# Designing a minibinder against the HigB toxin

The target is the bacterial toxin HigB.

Target sequence: MIQNFRCKETERLFRRQYSLTLPPSIQRIAQRKLAILDAAEKIEDLRVPPGNRLEKLKGDRQDQYSIRINEQWRICFRWDNGNILDVEIVDYHR

Starting binder: DEVEEELKTKKRKLRILKRVLKWLKEDEGDEGDGDNEEDDKEDREFLKKMIKRLEKEIKKLEEEQ

Structure prediction before any mutation:
Amino acid sequence: MIQNFRCKETERLFRRQYSLTLPPSIQRIAQRKLAILDAAEKIEDLRVPPGNRLEKLKGDRQDQYSIRINEQWRICFRWDNGNILDVEIVDYHR
Amino acid sequence: DEVEEELKTKKRKLRILKRVLKWLKEDEGDEGDGDNEEDDKEDREFLKKMIKRLEKEIKKLEEEQ
């Protein structure tokens, strides 16, 4: 389950509060994805459904994973024995 | 004691997933989000599967107490 967040805006959305800085169009979807993330017991739980597009990150984020909000935005996090740490909504413009 | 803590965790997750499924059903009436429609369908099926799995696991744990 989620233990902490890397940014306040992500924490606000997890607590079902409105973010002033994140686009309005993603906030309801992000809240839903955060709830799914918090409910996961194994990292493999997040590989299904395929729409999560679970990815292990590289480079500076090599200890992190992401799941998809939409084509531009993802939720990044660390996985530590069922604990989900440093959760952050990131502008993942490819 | 570990079984009791595991039960609490799974029951909490079950409540969360049921709430998420309810939110997803409320959003289905808004077709304006068209580019996410297939992702929403996949999320709905995932939520249903996870809920069924959690219900089975809780039942088994309760029987083991």
């Amino acid at each position: 389950m989620i233990q902490n967040f890397r940014c306040k805006e992500t924490e606000r959305l997890f607590r079902r509060q409105y973010s002033l800085t994140l686009p309005p169009s993603i906030q309801r979807i992000a809240q839903r994805k955060l709830a799914i993330l918090d409910a996961a017991e194994k990292i493999e739980d997040l590989r299904v459904p395929p729409g999560n597009r679970l990815e292990k990150l590289k480079g500076d984020r090599q200890d992190q994973y992401s799941i998809r909000i939409n084509e531009q935005w993802r939720i990044c996090f660390r996985w530590d024995n069922g604990n989900i740490l440093d959760v952050e909504i990131v502008d993942y413009h490819r | 004691d570990e079984v009791e803590e595991e039960l609490k965790t799974k029951k909490r997750k079950l409540r969360i997933l049921k709430r998420v499924l309810k939110w997803l059903k409320e959003d289905e009436g808004d077709e304006g989000d068209g580019d996410n429609e297939e992702d929403d369908k996949e999320d709905r099926e995932f939520l249903k599967k996870m809920i069924k799995r959690l219900e089975k696991e809780i039942k088994k744990l309760e029987e083991e107490q």

Nothing here was tested at the bench: the structures and all effects on binding are computed predictions.

## 1. N36L + R53H

The binder's loop residue Asn36 grazes the target's Ile29, Arg68, Ile69 and Asn70, while Arg53, on the binder's second helix, forms a salt bridge with target Asp45.

The design ranks about level with the starting binder, which remains the current lead. Neither new side chain holds a steady target contact, so the Arg53 bridge seems dispensable in this setting.

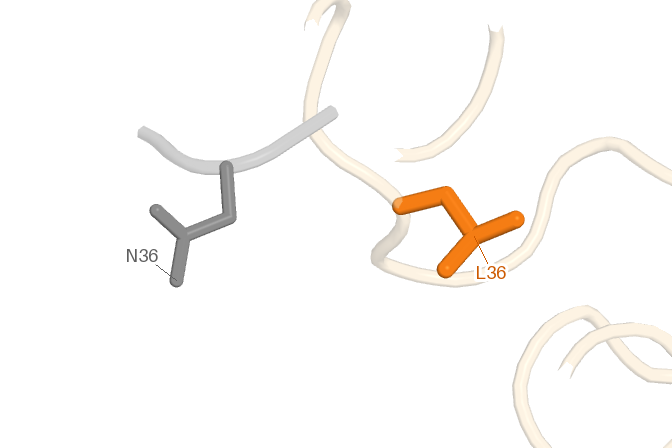
N36L, with the old binder laid onto the new pose: old side chain gray, new one orange, and target residues blue in close-ups, though none is near enough to appear here. These views use one predicted model apiece and draw its polar contacts as dashes; only those that persist from model to model count as bonds in the text.

## 2. I16N + L47I

On the binder's first helix, Ile16 packs against target Ala35. On the second, Leu47 only brushes target Ile36.

This design ranks higher and becomes the current lead. Asn16 makes just glancing contact with target Phe14 and Asp38, but Ile47 now packs on Ile36. Binder Leu17 picks up Ala35, and binder Asp39 pairs with target Lys33. Better hydrophobic packing is a plausible cause, though neither change is tested alone.

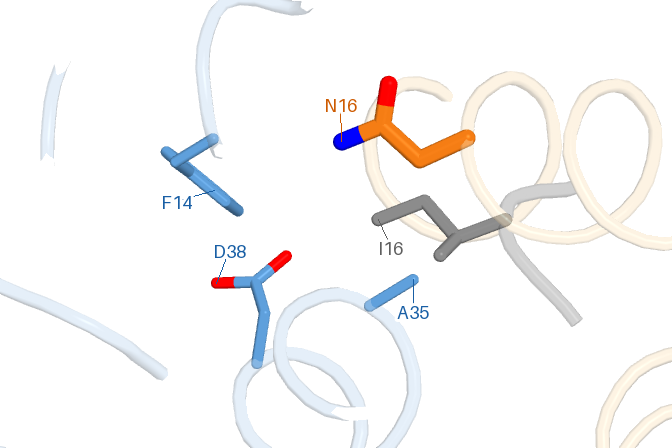
I16N beside target Phe14, Ala35 and Asp38.

## 3. T9I + D35G

Binder Thr9, in the first helix, rests against target Met1. Asp35, in the binder's loop, has no lasting partner on the target.

The ranking hardly moves, and the current lead stays. Ile9 only skims Met1, and Gly35 skims target Ile29, suggesting that both positions are peripheral.

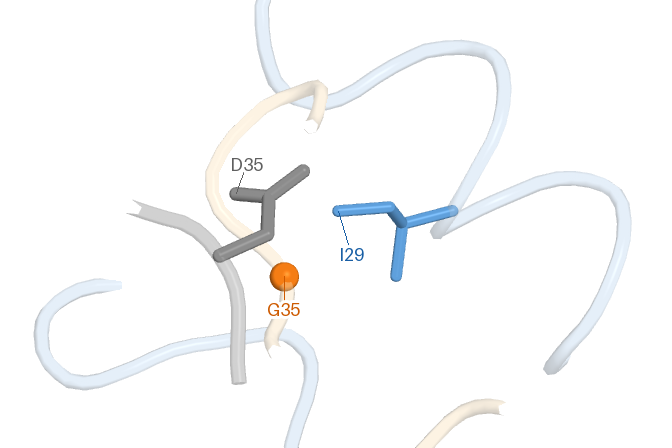
D35G near target Ile29.

## 4. R12A + D43E

In the current lead, the binder's first-helix Arg12 just reaches target Met1. Its second-helix Asp43 lies against target Arg32 and Ile36 and forms salt bridges with Arg32 and Lys33.

The pair ranks lower and is dropped. Ala12 has no steady contact. Glu43 keeps the Arg32 bridge and packs on Ile36 and target Pro49, but loses Lys33. Binder Asp39 also loses target Lys33 and Gly51, and binder Leu17 leaves target Ala35. The extra methylene may misplace the carboxylate, although removing Arg12 could contribute.

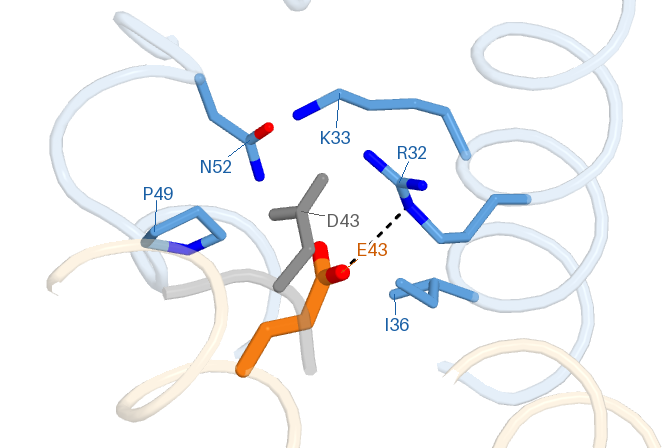
D43E among target Arg32, Lys33, Ile36, Pro49 and Asn52.

## 5. V3I + T9I

Both changes fall in the binder's first helix, where Val3 makes no regular target contact and Thr9 packs on target Met1.

The result is effectively a tie, so neither is kept. Ile3 stays clear of the target, Ile9 packs on Met1 as threonine did, and binder Val20 gains target Ala35. Extra hydrophobicity at this end of the helix seems to offer little.

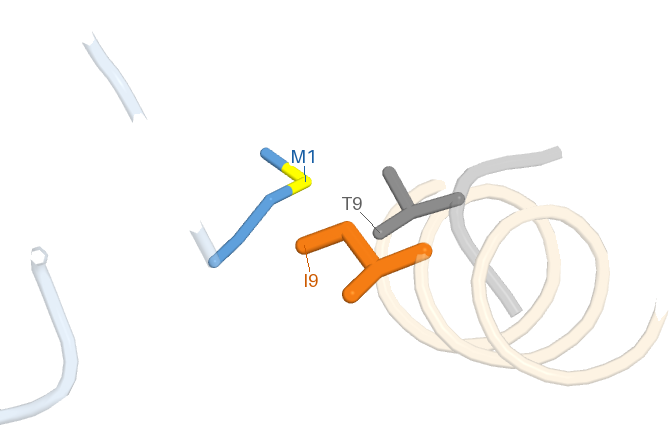
T9I next to target Met1.

## 6. W23E

Trp23, late in the binder's first helix, lies against target Arg16 and Gln31.

With this change alone the design ranks higher, giving a new current lead. Glu23 forms a salt bridge with Arg16, while the bridge between binder Asp39 and target Lys33 disappears. A carboxylate probably suits this arginine-rich patch better than an indole ring does.

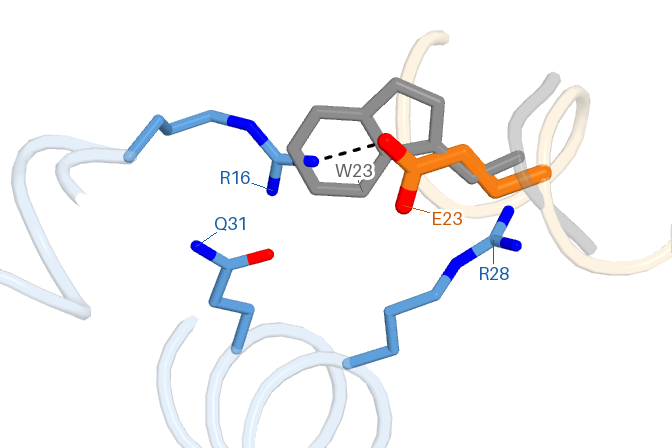
W23E with target Arg16, Arg28 and Gln31.

## 7. L17I + D43F

The binder's first-helix Leu17 packs on target Ala35 and Ala39. Binder Asp43 still touches target Arg32 and Ile36 and pairs with Arg32 and Lys33.

This one ranks far lower and is discarded. Ile17 retains the alanines and adds Ile36, while Phe43 packs on Ile36 and target Pro49 but cannot form salt bridges. Binder Asp39 loses target Arg68, binder Asp40 loses Arg32, and binder Glu42 loses its hydrogen bond to the target's Gly51 backbone. Binder Asp27 does gain Arg32. A ring intruding on this polar network is the likely problem, though L17I may share the blame.

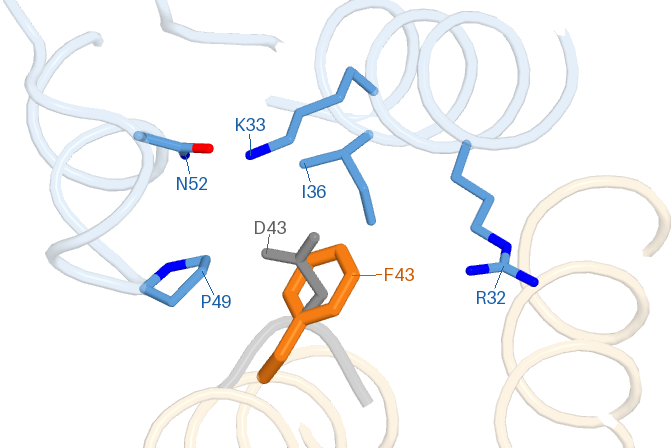
D43F among target Arg32, Lys33, Ile36, Pro49 and Asn52.

## 8. I47F + R53L

Along the binder's second helix, Ile47 packs on target Arg32 and Ile36, and Arg53 bridges to target Glu41 and Asp45.

The design falls far below the current lead. Phe47 keeps those neighbors and adds target Ala35, while Leu53 has no steady partner. Binder Lys13, Leu17 and Met50 lose target Met1, Ala35 and Ala39, respectively. The ring may wedge the helices away from the target. Design 1 tolerated losing Arg53, which casts suspicion on Phe47, but that involved a different substitution and background.

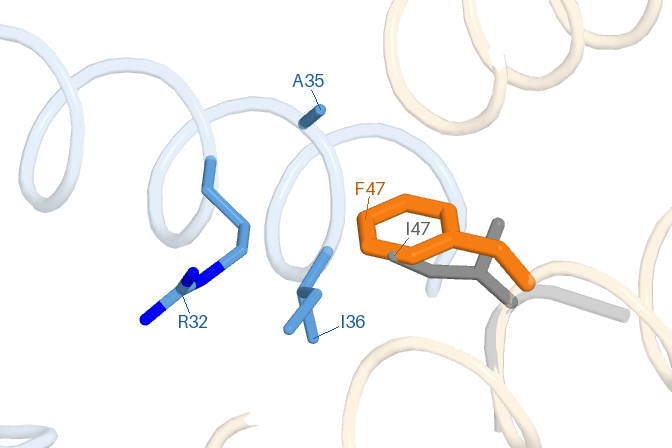
I47F against target Arg32, Ala35 and Ile36.

## 9. E23Y + D27W

Near the end of the binder's first helix, Glu23 pairs with target Arg16 and Asp27 with target Arg28.

A lower ranking leaves the current lead in place. Tyr23 finds no stable contact, and Trp27 packs on Arg28. Binder Lys10 gains a bridge to target Glu41, and binder Asp39 trades target Arg68 for Arg32 and Lys33. These gains apparently do not make up for taking acids away from the arginines.

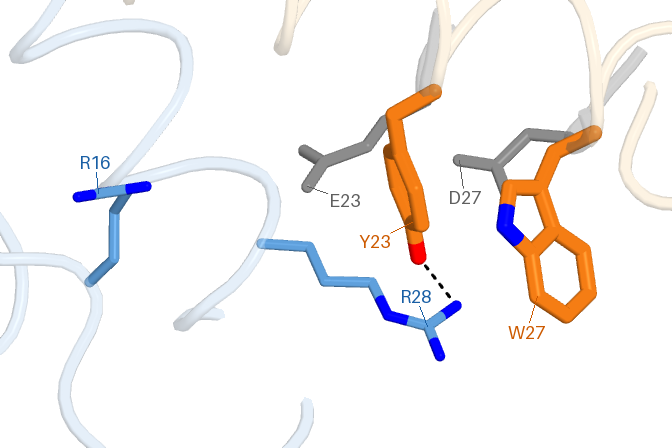
E23Y + D27W facing target Arg16 and Arg28.

## 10. L24F + I47S

The binder's Leu24, on the first helix, and Ile47, on the second, both pack on target Arg32. Ile47 also contacts target Ile36.

Together the changes rank lower and are rejected. Phe24 still meets Arg32, but Ser47 scarcely reaches Ile36. Binder Leu17 and Met50 lose target Ala35 and Ala39, even as binder Asp39 and Asp43 gain contact with target Lys33. Serine is probably too small and polar to support this hydrophobic patch, although the effect of Phe24 is not separated out.

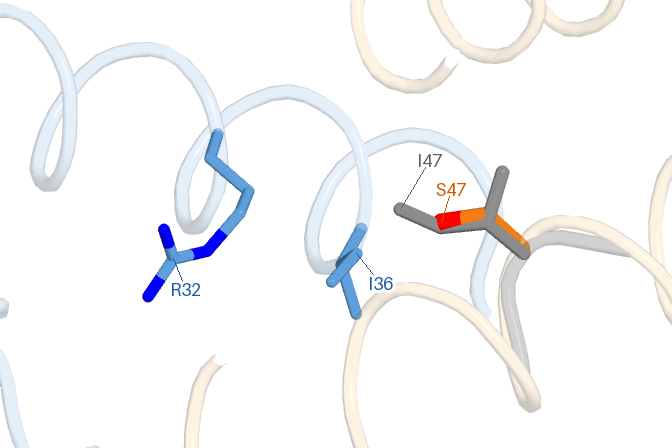
I47S near target Arg32 and Ile36.

## 11. E23W + F46R

Binder Glu23 holds the salt bridge to target Arg16. Phe46, on the binder's second helix, nestles among target Ile36, Asp45, Val48 and Pro49.

The design ranks lower, and the current lead stands. Trp23 touches target Gln31 without the Arg16 bridge. Arg46 pairs with Asp45, hydrogen-bonds to its backbone and keeps Pro49, but gives up Val48 and Ile36, the latter now touched by binder Met50. Burying a ring here may be worth more than a charge pair, but undoing W23E could explain the drop by itself.

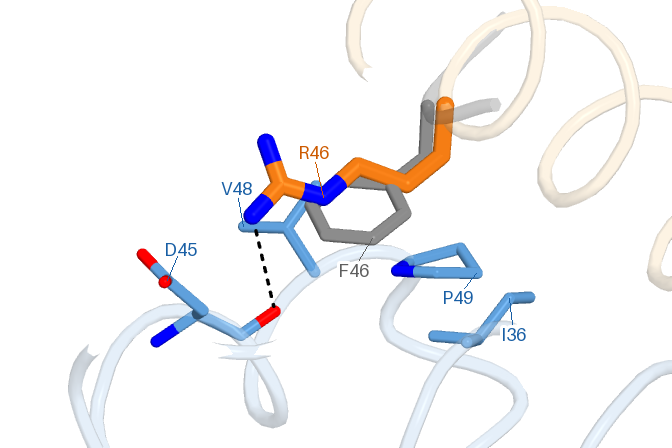
F46R among target Ile36, Asp45, Val48 and Pro49.

## 12. D43S

Binder Asp43 sits against target Arg32 and Ile36, with its carboxylate engaging Arg32 and Lys33.

On its own, this change ranks lower and is not kept. Ser43 merely grazes target Pro49. Binder Asp39 and Asp40 lose their bridges to target Arg68 and Arg32, and binder Leu17 loses target Ala35. New contacts, including binder Asp27 with Arg32, seem not to compensate. Taken with the glutamate and phenylalanine designs, this suggests that both the charge and the length of aspartate matter.

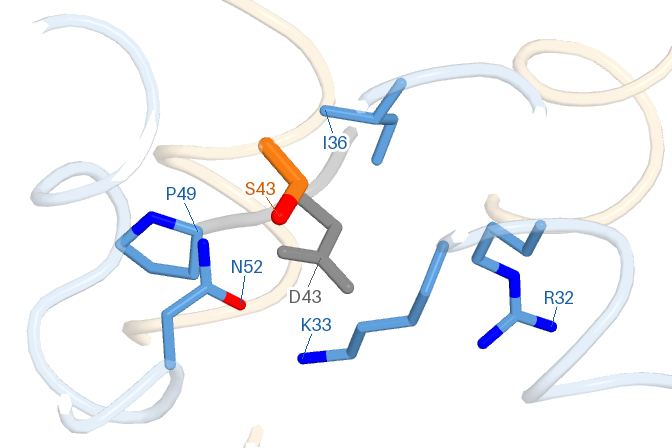
D43S among target Arg32, Lys33, Ile36, Pro49 and Asn52.

## 13. R12N + D27W

On the first helix of the current lead, Arg12 forms a salt bridge with target Asp38, and Asp27 does likewise with target Arg28.

The combination ranks lower and is set aside. Asn12 has no steady contact, Trp27 lies against Arg28, and binder Arg53 gains packing on target Glu41. Lost charge pairing probably explains the decline, though either position could be responsible.

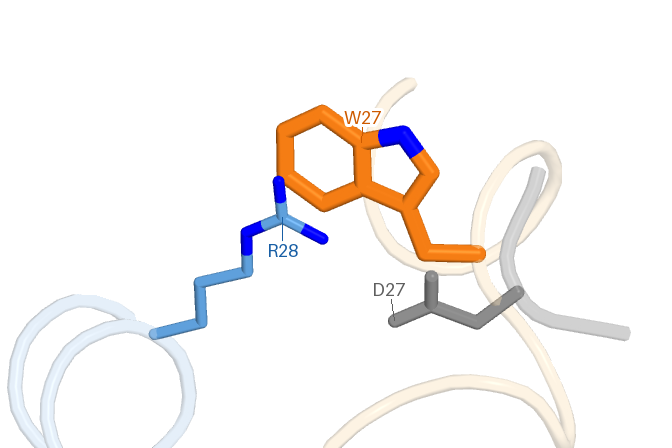
D27W beside target Arg28.

## 14. K13E + I47V

The binder's first-helix Lys13 packs on target Met1 and Asp38, while its Ile47 contacts target Arg32 and Ile36.

There is no appreciable change in rank, so the current lead continues. Glu13 reaches target Ala39 but brings a like charge near Asp38, and Val47 keeps only Ile36. Binder Lys10 gains a bridge to target Glu41, while binder Glu42 loses target Pro49. Position 13 seems not to need a positive charge, and valine may preserve the essential packing at 47.

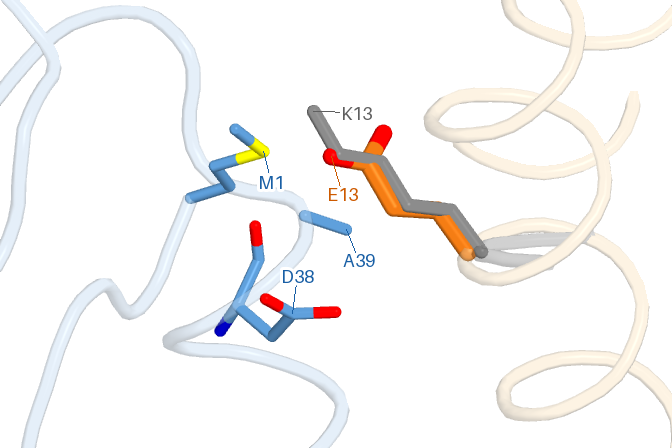
K13E with target Met1, Asp38 and Ala39.

## 15. K13I + E42M

Binder Lys13 again starts against target Met1 and Asp38. Glu42, on the binder's second helix, packs on target Pro49 and Pro50 and hydrogen-bonds to the Gly51 backbone.

The design ranks higher and takes over as the current lead. Ile13 packs on Asp38 and target Ala39, and Met42 on Pro50. Binder Lys10 pairs with target Glu41, while binder Asp39 loses target Arg68. Nonpolar side chains plausibly suit the alanine and proline surfaces, but the gain cannot be assigned to either change.

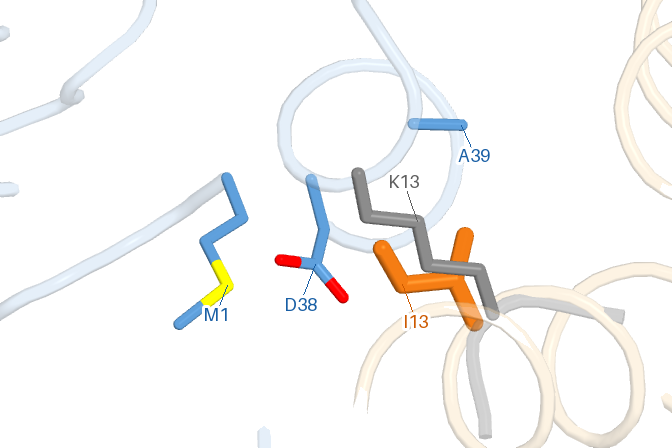
K13I with target Met1, Asp38 and Ala39.

## 16. I13H + M42I

Binder Ile13 covers target Asp38 and Ala39, and binder Met42 rests on target Pro50.

This design ranks lower, so neither change is retained. His13 keeps the packing and hydrogen-bonds to Asp38 and its backbone. Ile42 touches target Pro49 as well as Pro50, and binder Arg12 hydrogen-bonds to the target's Ile2 backbone. However, binder Asp39 loses target Gly51, and binder Asp43 loses target Ile36. The second helix may sit less well, but the contacts do not clearly explain the drop.

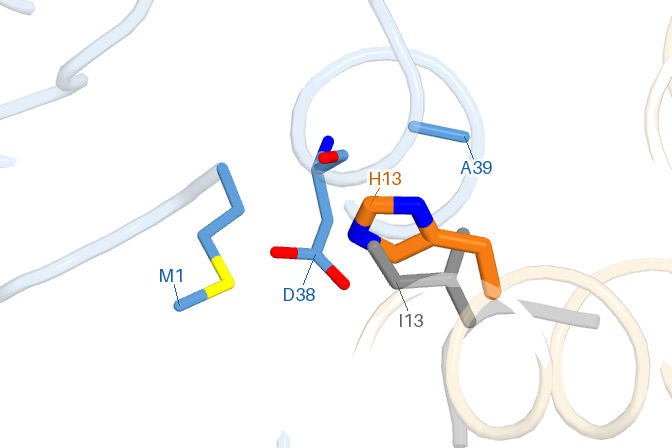
I13H with target Met1, Asp38 and Ala39.

## The final design

Design 15 is the best overall, carrying K13I + I16N + W23E + E42M + L47I. It ranks far higher than the starting binder, and its interface is predicted with confidence.

Final binder: DEVEEELKTKKRILRNLKRVLKELKEDEGDEGDGDNEEDDKMDREFIKKMIKRLEKEIKKLEEEQ

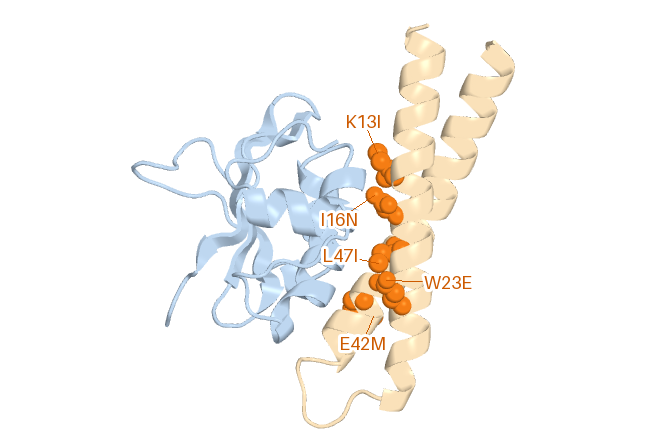
The whole final complex, with the target pale blue, the binder pale orange, and side chains that differ from the start as orange spheres.

## What HigB wants from a binder

The predictions favor acids facing the target's basic patch. The firmest evidence, from single changes, supports binder Asp43 against target Arg32 and Lys33, and binder Glu23 against target Arg16. Binder Asp27 and Asp40 extend the pattern to target Arg28 and Arg32, while binder Lys10, Arg12 and Arg53 meet the target's acidic Asp38, Glu41 and Asp45.

Between the charges, the models favor closely fitted nonpolar packing. That means a medium, branched side chain such as isoleucine at binder position 47, over target Ile36, and Phe46 against target Ile36, Val48 and Pro49. Binder Leu17 and Met50 cover the target's Ala35–Ala39 surface. Binder Ile13 on target Ala39 and binder Met42 on target Pro50 are favored as a pair.

On the binder, the predictions argue against replacing Asp43, putting aromatics at 23 or 27, and choosing a bulky ring or a small polar residue at 47, though much of this evidence comes from paired changes. Extra contacts alone are a poor guide, since several designs gain them and still rank lower.